# A Helical Minibinder Against an Ornithinimicrobiaceae RNA Polymerase

The binder covers a largely helical surface of an Ornithinimicrobiaceae RNA polymerase, where aromatic and aliphatic side chains lie among acidic ones beside a loop. The target sequence may represent a single domain.

Target: MRSTHEQEFAEFFDSSSPRLLSAAWMLTGDGHVAEELVQEALARTYARWGRVRRGNPAAYTRRTIVNLHTDRWRKRRREVLTDTVPERPTADDPLSVDLVRALARLPRRERECVVLRHYLDLSEAETARTLGVGVGSVKKYAMNGRRALRELLEGVESHD

The starting design is a 64-residue minibinder with two helices: MSNEELFQKAKERWREDSKKNREEYREKVKLSGNEEEKIEAKKEYQRKFRGLSRKFFEDLKKIQ

A model of the two together, with the target as the first chain:
């Protein structure tokens, strides 16, 4: 197919994929999950490209990733109550770096706010809208998350 | 083949190829002797991810 819309999507995809993948790694701490979130979000963006291209495709795709992450987190919480095998990155998590590991130790909201605000450069208002929380909460979570992350990264290097 | 079946087939192929890419990356990191080699392995992994995802979207074009 030779539509102008398909070419536009391909360009959007090429420019956005590396940061989206890194963000999904930061949100989930799991490369397999991150890959699936990005692939599904981009597939949904592609399916709706005619409409989405007129707005802000990056914002749409980011919101889709966060929504899929939230849905997966809720399902995982229910499964943990009934599942005896804990999920962990035991397979030598290949994209785990000190930052990703430290982010995984943060409370979920702090991790989400830090990643959206400071890696993806969303405003506080955009972050609040994306996560479905108040702007005041975003400010607090991001501040607390930055502080905790700084402490974890200093401690990680000390214990090597 | 129905559109849903074609979509599931494209997803399954992408998942298999992505698993191979992750396994190759893991082996390169395991064999790495320094941080620079690990960084290059990560860059290659991300580059291949983009290629596999582009192939996935070519498959999706066939569903329409």
């Amino acid at each position: 197919m030779r539509s102008t819309h398909e070419q536009e999507f391909a360009e959007f995809f090429d420019s956005s994929s590396p940061r989206l993948l890194s963000a999904a790694w930061m949100l989930t701490g799991d490369g397999h999950v991150a890959e699936e979130l990005v692939q599904e979000a981009l597939a949904r963006t592609y399916a709706r490209w005619g409409r989405v291209r007129r707005g802000n495709p990056a914002a749409y795709t980011r919101r889709t990733i966060v929504n899929l992450h939230t849905d997966r987190w809720r399902k995982r919480r229910r499964e943990v109550l009934t599942d005896t095998v804990p999920e962990r990155p035991t397979a030598d998590d290949p994209l785990s770096v000190d930052l990703v590991r430290a982010l995984a130790r943060l409370p979920r909201r702090e991790r989400e706010c830090v990643v959206l605000r400071h890696y993806l450069d969303l405003s506080e208002a955009e972050t609040a809208r994306t996560l479905g929380v108040g702007v005041g909460s975003v400010k607090k979570y991001a501040m607390n998350g930055r502080r905790a992350l700084r402490e974890l990264l200093e401690g990680v290097e000390s214990h090597d | 083949m129905s559109n849903e079946e074609l979509f599931q087939k494209a997803k399954e192929r992408w998942r298999e190829d992505s698993k191979k890419n992750r396994e190759e990356y893991r082996e390169k990191v395991k064999l790495s002797g320094n941080e620079e080699e690990k960084i290059e392995a990560k860059k290659e992994y991300q580059r291949k991810f983009r290629g596999l995802s582009r192939k996935f979207f070519e498959d999706l074009k066939k569903i329409q």

All structures and binding effects described here are computed, and however plausible, none has been measured. Each mutant is made from, and compared with, the best binder so far, called the working design.

## The end of the second helix

The mutant combining F57Q and L60I is expected to be a weaker binder. In the starting design, Phe57 rests against the target's Phe9, Phe13, Leu42, Ala43 and Tyr46, with the binder's Leu60 also meeting Tyr46. The mutant cannot be placed reliably on the target. Polar glutamine probably suits this hydrophobic patch poorly, although L60I may contribute.

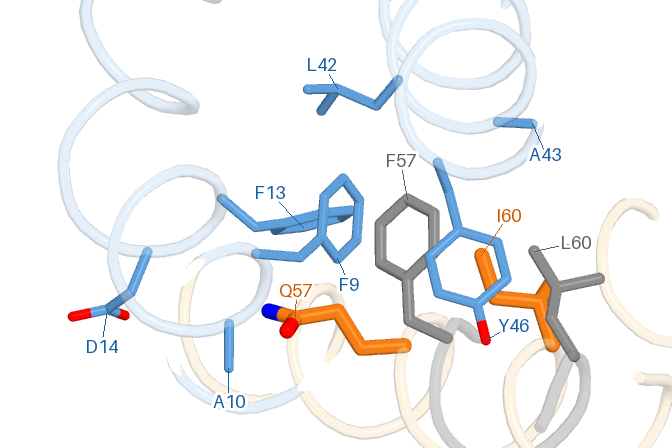
F57Q and L60I near the target's Phe9, Phe13 and Tyr46, with old side chains in gray, new ones in orange and target residues in blue. These views use one predicted model apiece and draw its polar contacts as dashes; some don't hold up in repeat predictions, and the text doesn't count them.

S18A together with F57L is predicted to be tolerated, and the working design is unchanged. Binder position 18 only grazes the target's Glu35, whether as serine or alanine. Leu57 keeps most of phenylalanine's hydrophobic partners but no longer reaches the target's Leu42. New packing, of binder Arg50 on target Asp14 and binder Lys61 on target Tyr46, may compensate.

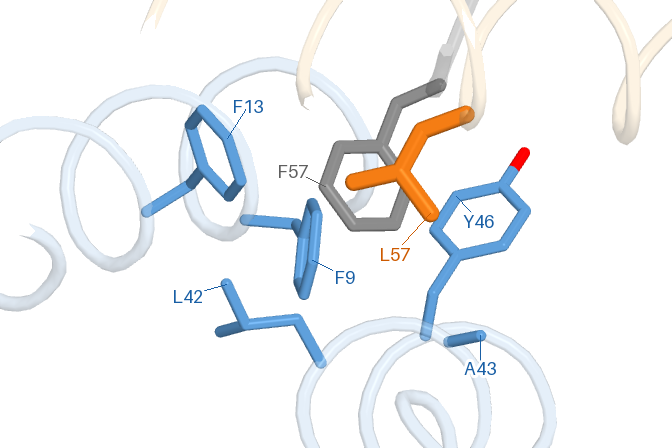
F57L beside the target's Phe9, Phe13, Leu42, Ala43 and Tyr46.

## The loop and the neighboring acidic surface

R26L is expected to help, and this mutant becomes the working design. Arg26, in the first helix, only brushes the target's Asp92 and Pro94, and leucine makes no lasting contact. Elsewhere, the binder's Arg15 now packs against target Glu36 and its Arg22 against target Trp25. The binder's Tyr45 gains a hydrogen bond to that tryptophan while losing its packing on target Glu35. Any benefit therefore seems indirect.

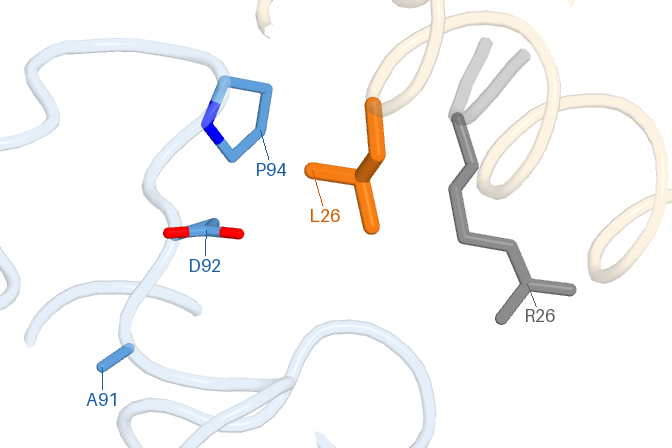
R26L near the target's Ala91, Asp92 and Pro94.

Y25R brings no appreciable predicted change and is not kept. Arginine lies against the target's Leu95, which tyrosine scarcely reaches. The binder's Lys11 and Arg15 gain salt bridges to target Glu40, and its Ser18 a hydrogen bond to target Gln39. However, binder Trp14 loses its packing on target Glu35 and Glu36, as does Arg15 on Glu36, so the changes may cancel.

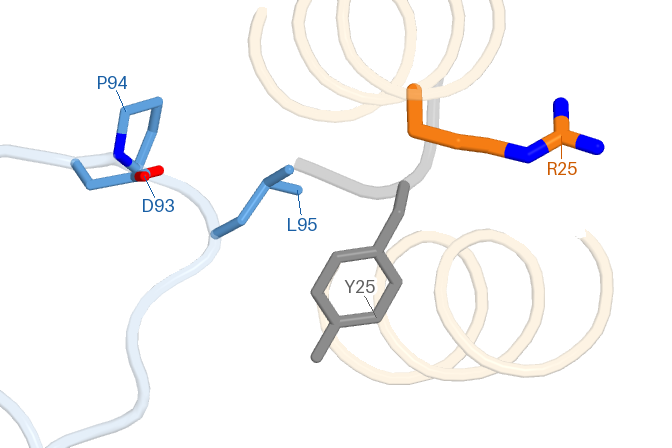
Y25R beside the target's Asp93, Pro94 and Leu95.

## The center and its charged borders

Together, Y45E, F49R and R54E are predicted to be severely damaging. In the working design, Tyr45 and Phe49 cover the target's Leu21, with Tyr45 hydrogen bonded to target Trp25 and Glu35 and Phe49 also touching Glu35 and Val38. The binder's Arg54 pairs with target Asp14. The mutant has no dependable binding pose. It puts charges in place of both rings and an acid where an acid's partner stood, and any of these could be responsible.

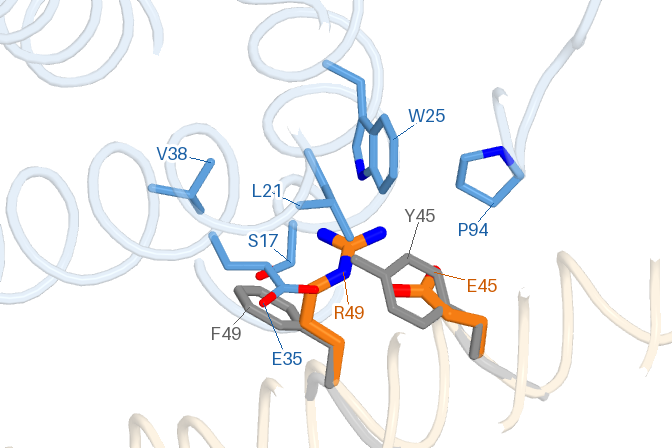
F49R and Y45E near the target's Leu21, Trp25, Glu35 and Val38, with the mutant laid onto the earlier design's pose.

R15N is predicted to weaken binding. The binder's Arg15 lies along the target's Glu36 and forms a salt bridge with it, whereas the shorter, neutral asparagine holds no steady contact. This single mutation suggests that reach, positive charge or both matter here.

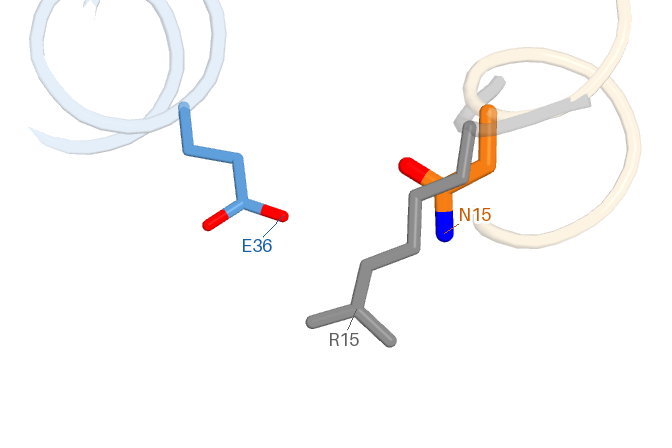
R15N beside the target's Glu36.

Combining R22K, R50M and F57L gives a large predicted loss. The binder's Arg22 normally pairs with target Glu35 while packing on Trp25, Gly31 and His32. Its Arg50 lies on target Phe13 and Asp14, and Phe57 fills the hydrophobic patch. No convincing complex emerges for the mutant. Since F57L appeared tolerable alongside S18A, suspicion falls on the arginine replacements, though neither is isolated.

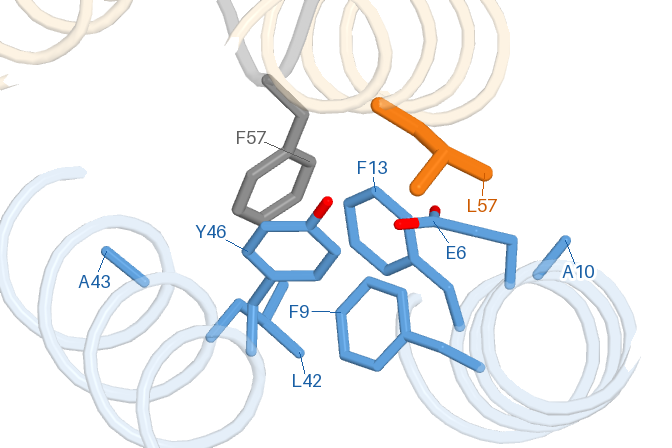
F57L among the target's Phe9, Phe13, Leu42, Ala43 and Tyr46.

## The rim around the target's Trp25 and Pro18

The mutant carrying Y25F and K42E is expected to be a much stronger binder and becomes the working design. The binder's Tyr25 only skims target Leu95, while phenylalanine, lacking the hydroxyl, packs against the target's Trp25. The binder's Lys42 has no persistent partner, and glutamate just reaches target Ser96. The new aromatic contact is an attractive explanation, but the charge reversal could also matter.

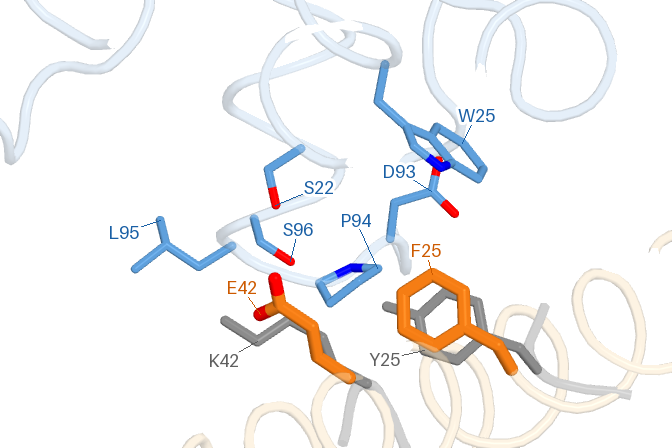
Y25F and K42E near the target's Ser22, Trp25, Leu95 and Ser96.

K38R, Q46L and F57L together are expected to hurt considerably. Binder position 38 stays clear of the target with either side chain. The binder's Gln46 hydrogen bonds to target Ser22 and the backbone of Pro18, whereas leucine can only pack, here against Pro18 and Leu21. Leu57 picks up target Ala10 but loses Leu42 and Ala43. The binder's Arg15 and Arg50 also lose packing on target Glu36 and Phe13, respectively. Both the missing hydrogen bonds and the altered hydrophobic fit may count.

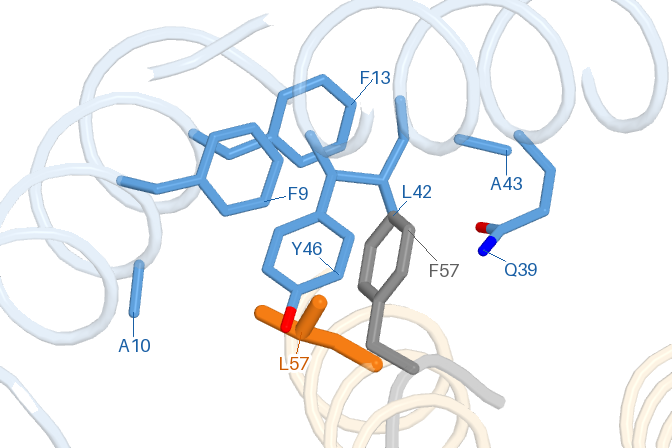
F57L near the target's Phe9, Ala10, Leu42, Ala43 and Tyr46.

## The flanks of the hydrophobic patch

A large predicted loss accompanies K30F, F56D and K61L. In the working design, Lys30 makes no regular target contact, Phe56 packs on target Gln39, and Lys61 lightly touches target Glu6 and Tyr46. The mutant's position on the target is uncertain. Trading a packing ring for aspartate near an acidic surface is a plausible cause, but the mutations cannot be separated.

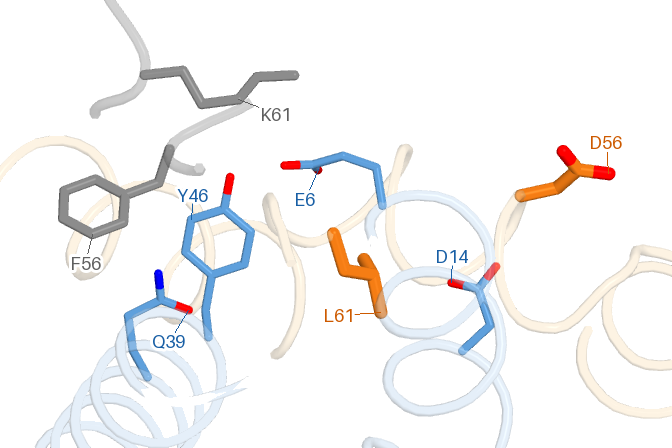
K61L and F56D near the target's Glu6, Gln39 and Tyr46, with the mutant superimposed on the earlier design's pose.

R50K alone is expected to hurt. Lysine retains the charge and, like arginine, packs on the target's Phe13 and Asp14. The binder's Phe57 and Leu60 even gain contacts with target Phe13 and Tyr46, respectively. The contacts do not explain this result, although arginine's broad, flat guanidinium group may fit the surface better.

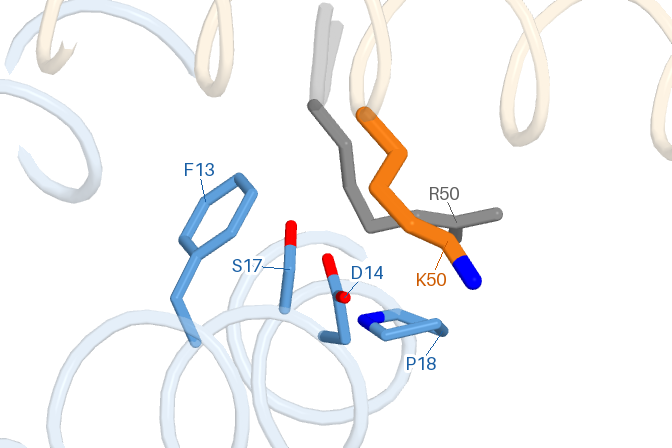
R50K beside the target's Phe13, Asp14, Ser17 and Pro18.

## The target's Glu35 and Glu36

R15K, R22L and R50I in combination are predicted to weaken binding sharply. The binder's Lys15 fails to keep arginine's salt bridge to target Glu36, despite its charge. Leu22 still packs on the target's Trp25, Gly31 and His32 but gives up Glu35. Ile50 stays on target Phe13 and exchanges Asp14 for Ser17 and Pro18. The remaining packing apparently cannot replace the lost contacts with acids.

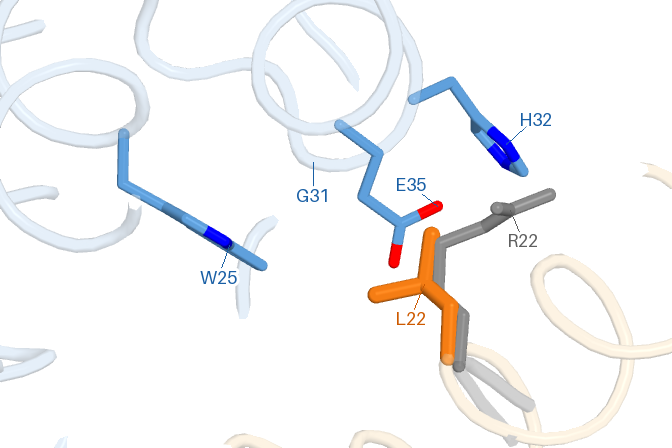
R22L near the target's Trp25, Gly31, His32 and Glu35, with the old binder laid onto the new pose.

On its own, R22L is predicted to be highly damaging. It removes the binder side chain that both bridges to target Glu35 and packs on Trp25, Gly31 and His32, and no trustworthy pose is found. This mutation is thus sufficient for a large predicted loss, probably because leucine cannot pair with the glutamate.

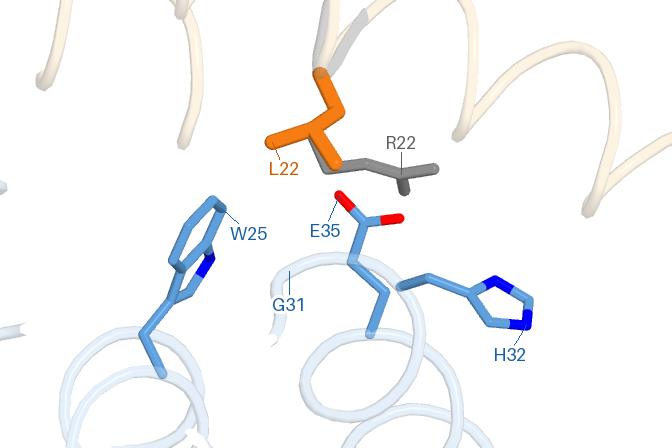
R22L beside the target's Trp25, Gly31, His32 and Glu35, with the mutant placed on the earlier design's pose.

S18Q, S53T and F56Y together yield a predicted gain and are carried into the working design. Where the binder's Ser18 hardly reaches target Glu35, the longer glutamine packs against it and forms a hydrogen bond. Thr53 keeps serine's packing on target Phe13 but loses its hydrogen bond to target Gln39, which bonds to binder Lys11 instead. Tyr56 rests on Gln39 as phenylalanine did. The binder's Arg54 and Phe57 gain packing on Phe13, while Phe57 leaves target Tyr46. Gln18 offers the most direct explanation, but its share is unknown.

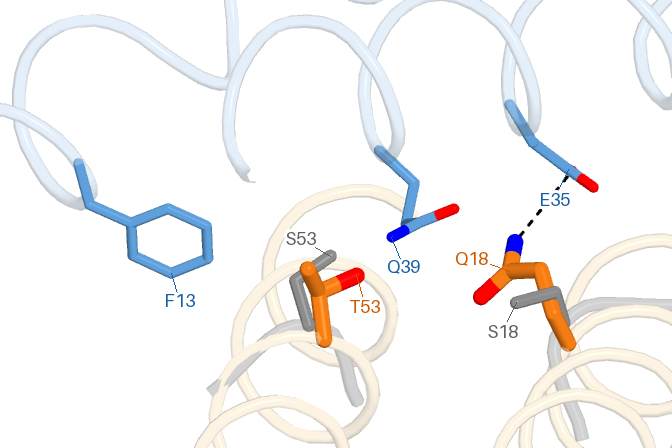
S53T and S18Q near the target's Phe13, Glu35 and Gln39.

## The target helix from Phe13 to Ser22

With N3K, Q46K and R54Y, the design is expected to be a weaker binder. Binder position 3 is out of contact before and after. Lys46 keeps the hydrogen bond to target Ser22 but loses glutamine's bond to the Pro18 backbone and its packing on Leu21. Tyr54 packs on target Ala10 and Phe13 without arginine's salt bridge to Asp14. Binder Lys11 also loses its bond to target Gln39, and binder Phe25 its contact with target Leu95. The lost polar interactions probably contribute.

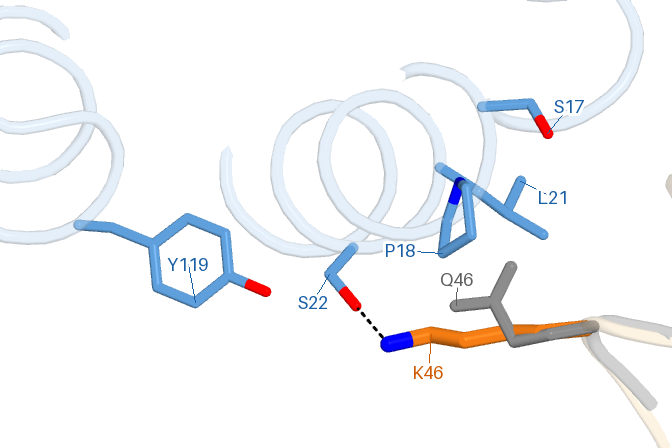
Q46K near the target's Ser17, Pro18, Leu21 and Ser22.

Q46K, R50K and R54Y together produce a predicted loss. The binder's Lys46 again lacks the backbone bond to target Pro18, Tyr54 lacks the salt bridge to target Asp14, and Lys11 merely packs on target Gln39. The binder's Lys50 now pairs with Asp14, but this seems insufficient, consistent with the predicted cost of R50K alone.

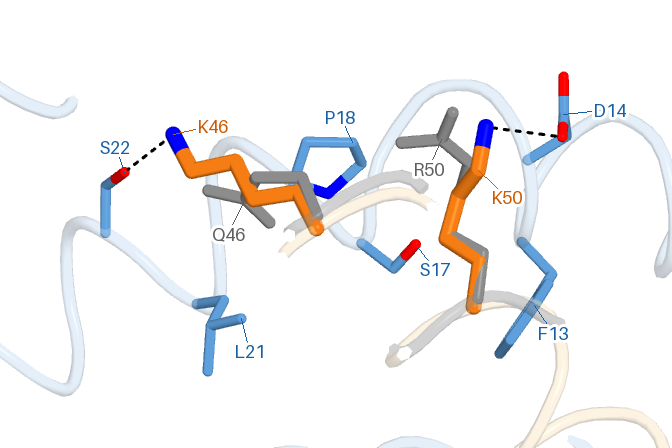
R50K and Q46K near the target's Phe13, Asp14, Pro18 and Ser22.

## The interface as a whole

The best design carries S18Q, Y25F, R26L, K42E, S53T and F56Y. It has a confidently modelled interface and is expected to be a much stronger binder than the starting design.

Final design: MSNEELFQKAKERWREDQKKNREEFLEKVKLSGNEEEKIEAEKEYQRKFRGLTRKYFEDLKKIQ

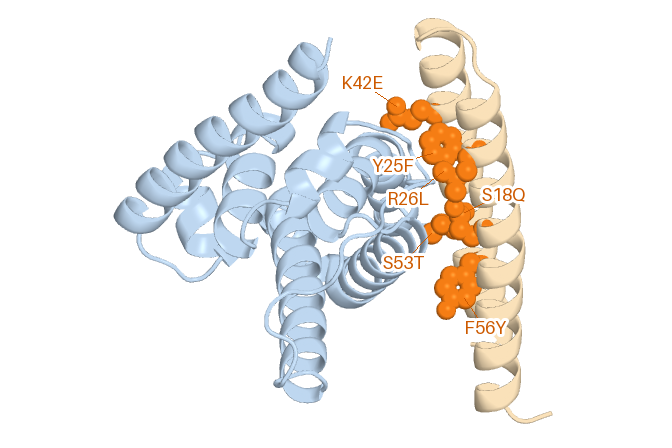
The whole final complex, with the target in pale blue, the binder in pale orange and side chains that differ from the start as orange spheres.

The predictions favor a hydrophobic center bordered by long polar side chains. Binder Tyr45 and Phe49 cover the target's Leu21, binder Phe57 occupies the patch around target Phe9 and Phe13, and binder Trp14 and Tyr56 lie on target Gln39. Leucine can serve at position 57 in some settings, but no mutant containing it gives a predicted gain.

Arginine is favored at binder positions 22, 15 and 50, facing the target's Glu35, Glu36 and Asp14, respectively, and each preference is supported by a single mutation. Evidence from combined mutations also favors the binder's Arg54 for its salt bridge, and Gln18 and Gln46 for their hydrogen bonds. Near the target's loop, the preferred binder residues are Leu26 and the pair Phe25 and Glu42.

The predictions argue against putting charged or strongly polar groups in place of the rings at binder positions 45, 49, 56 and 57, although these changes were tried only in combination. They also discourage trading salt bridges for hydrophobic packing, or assuming that lysine can stand in for arginine.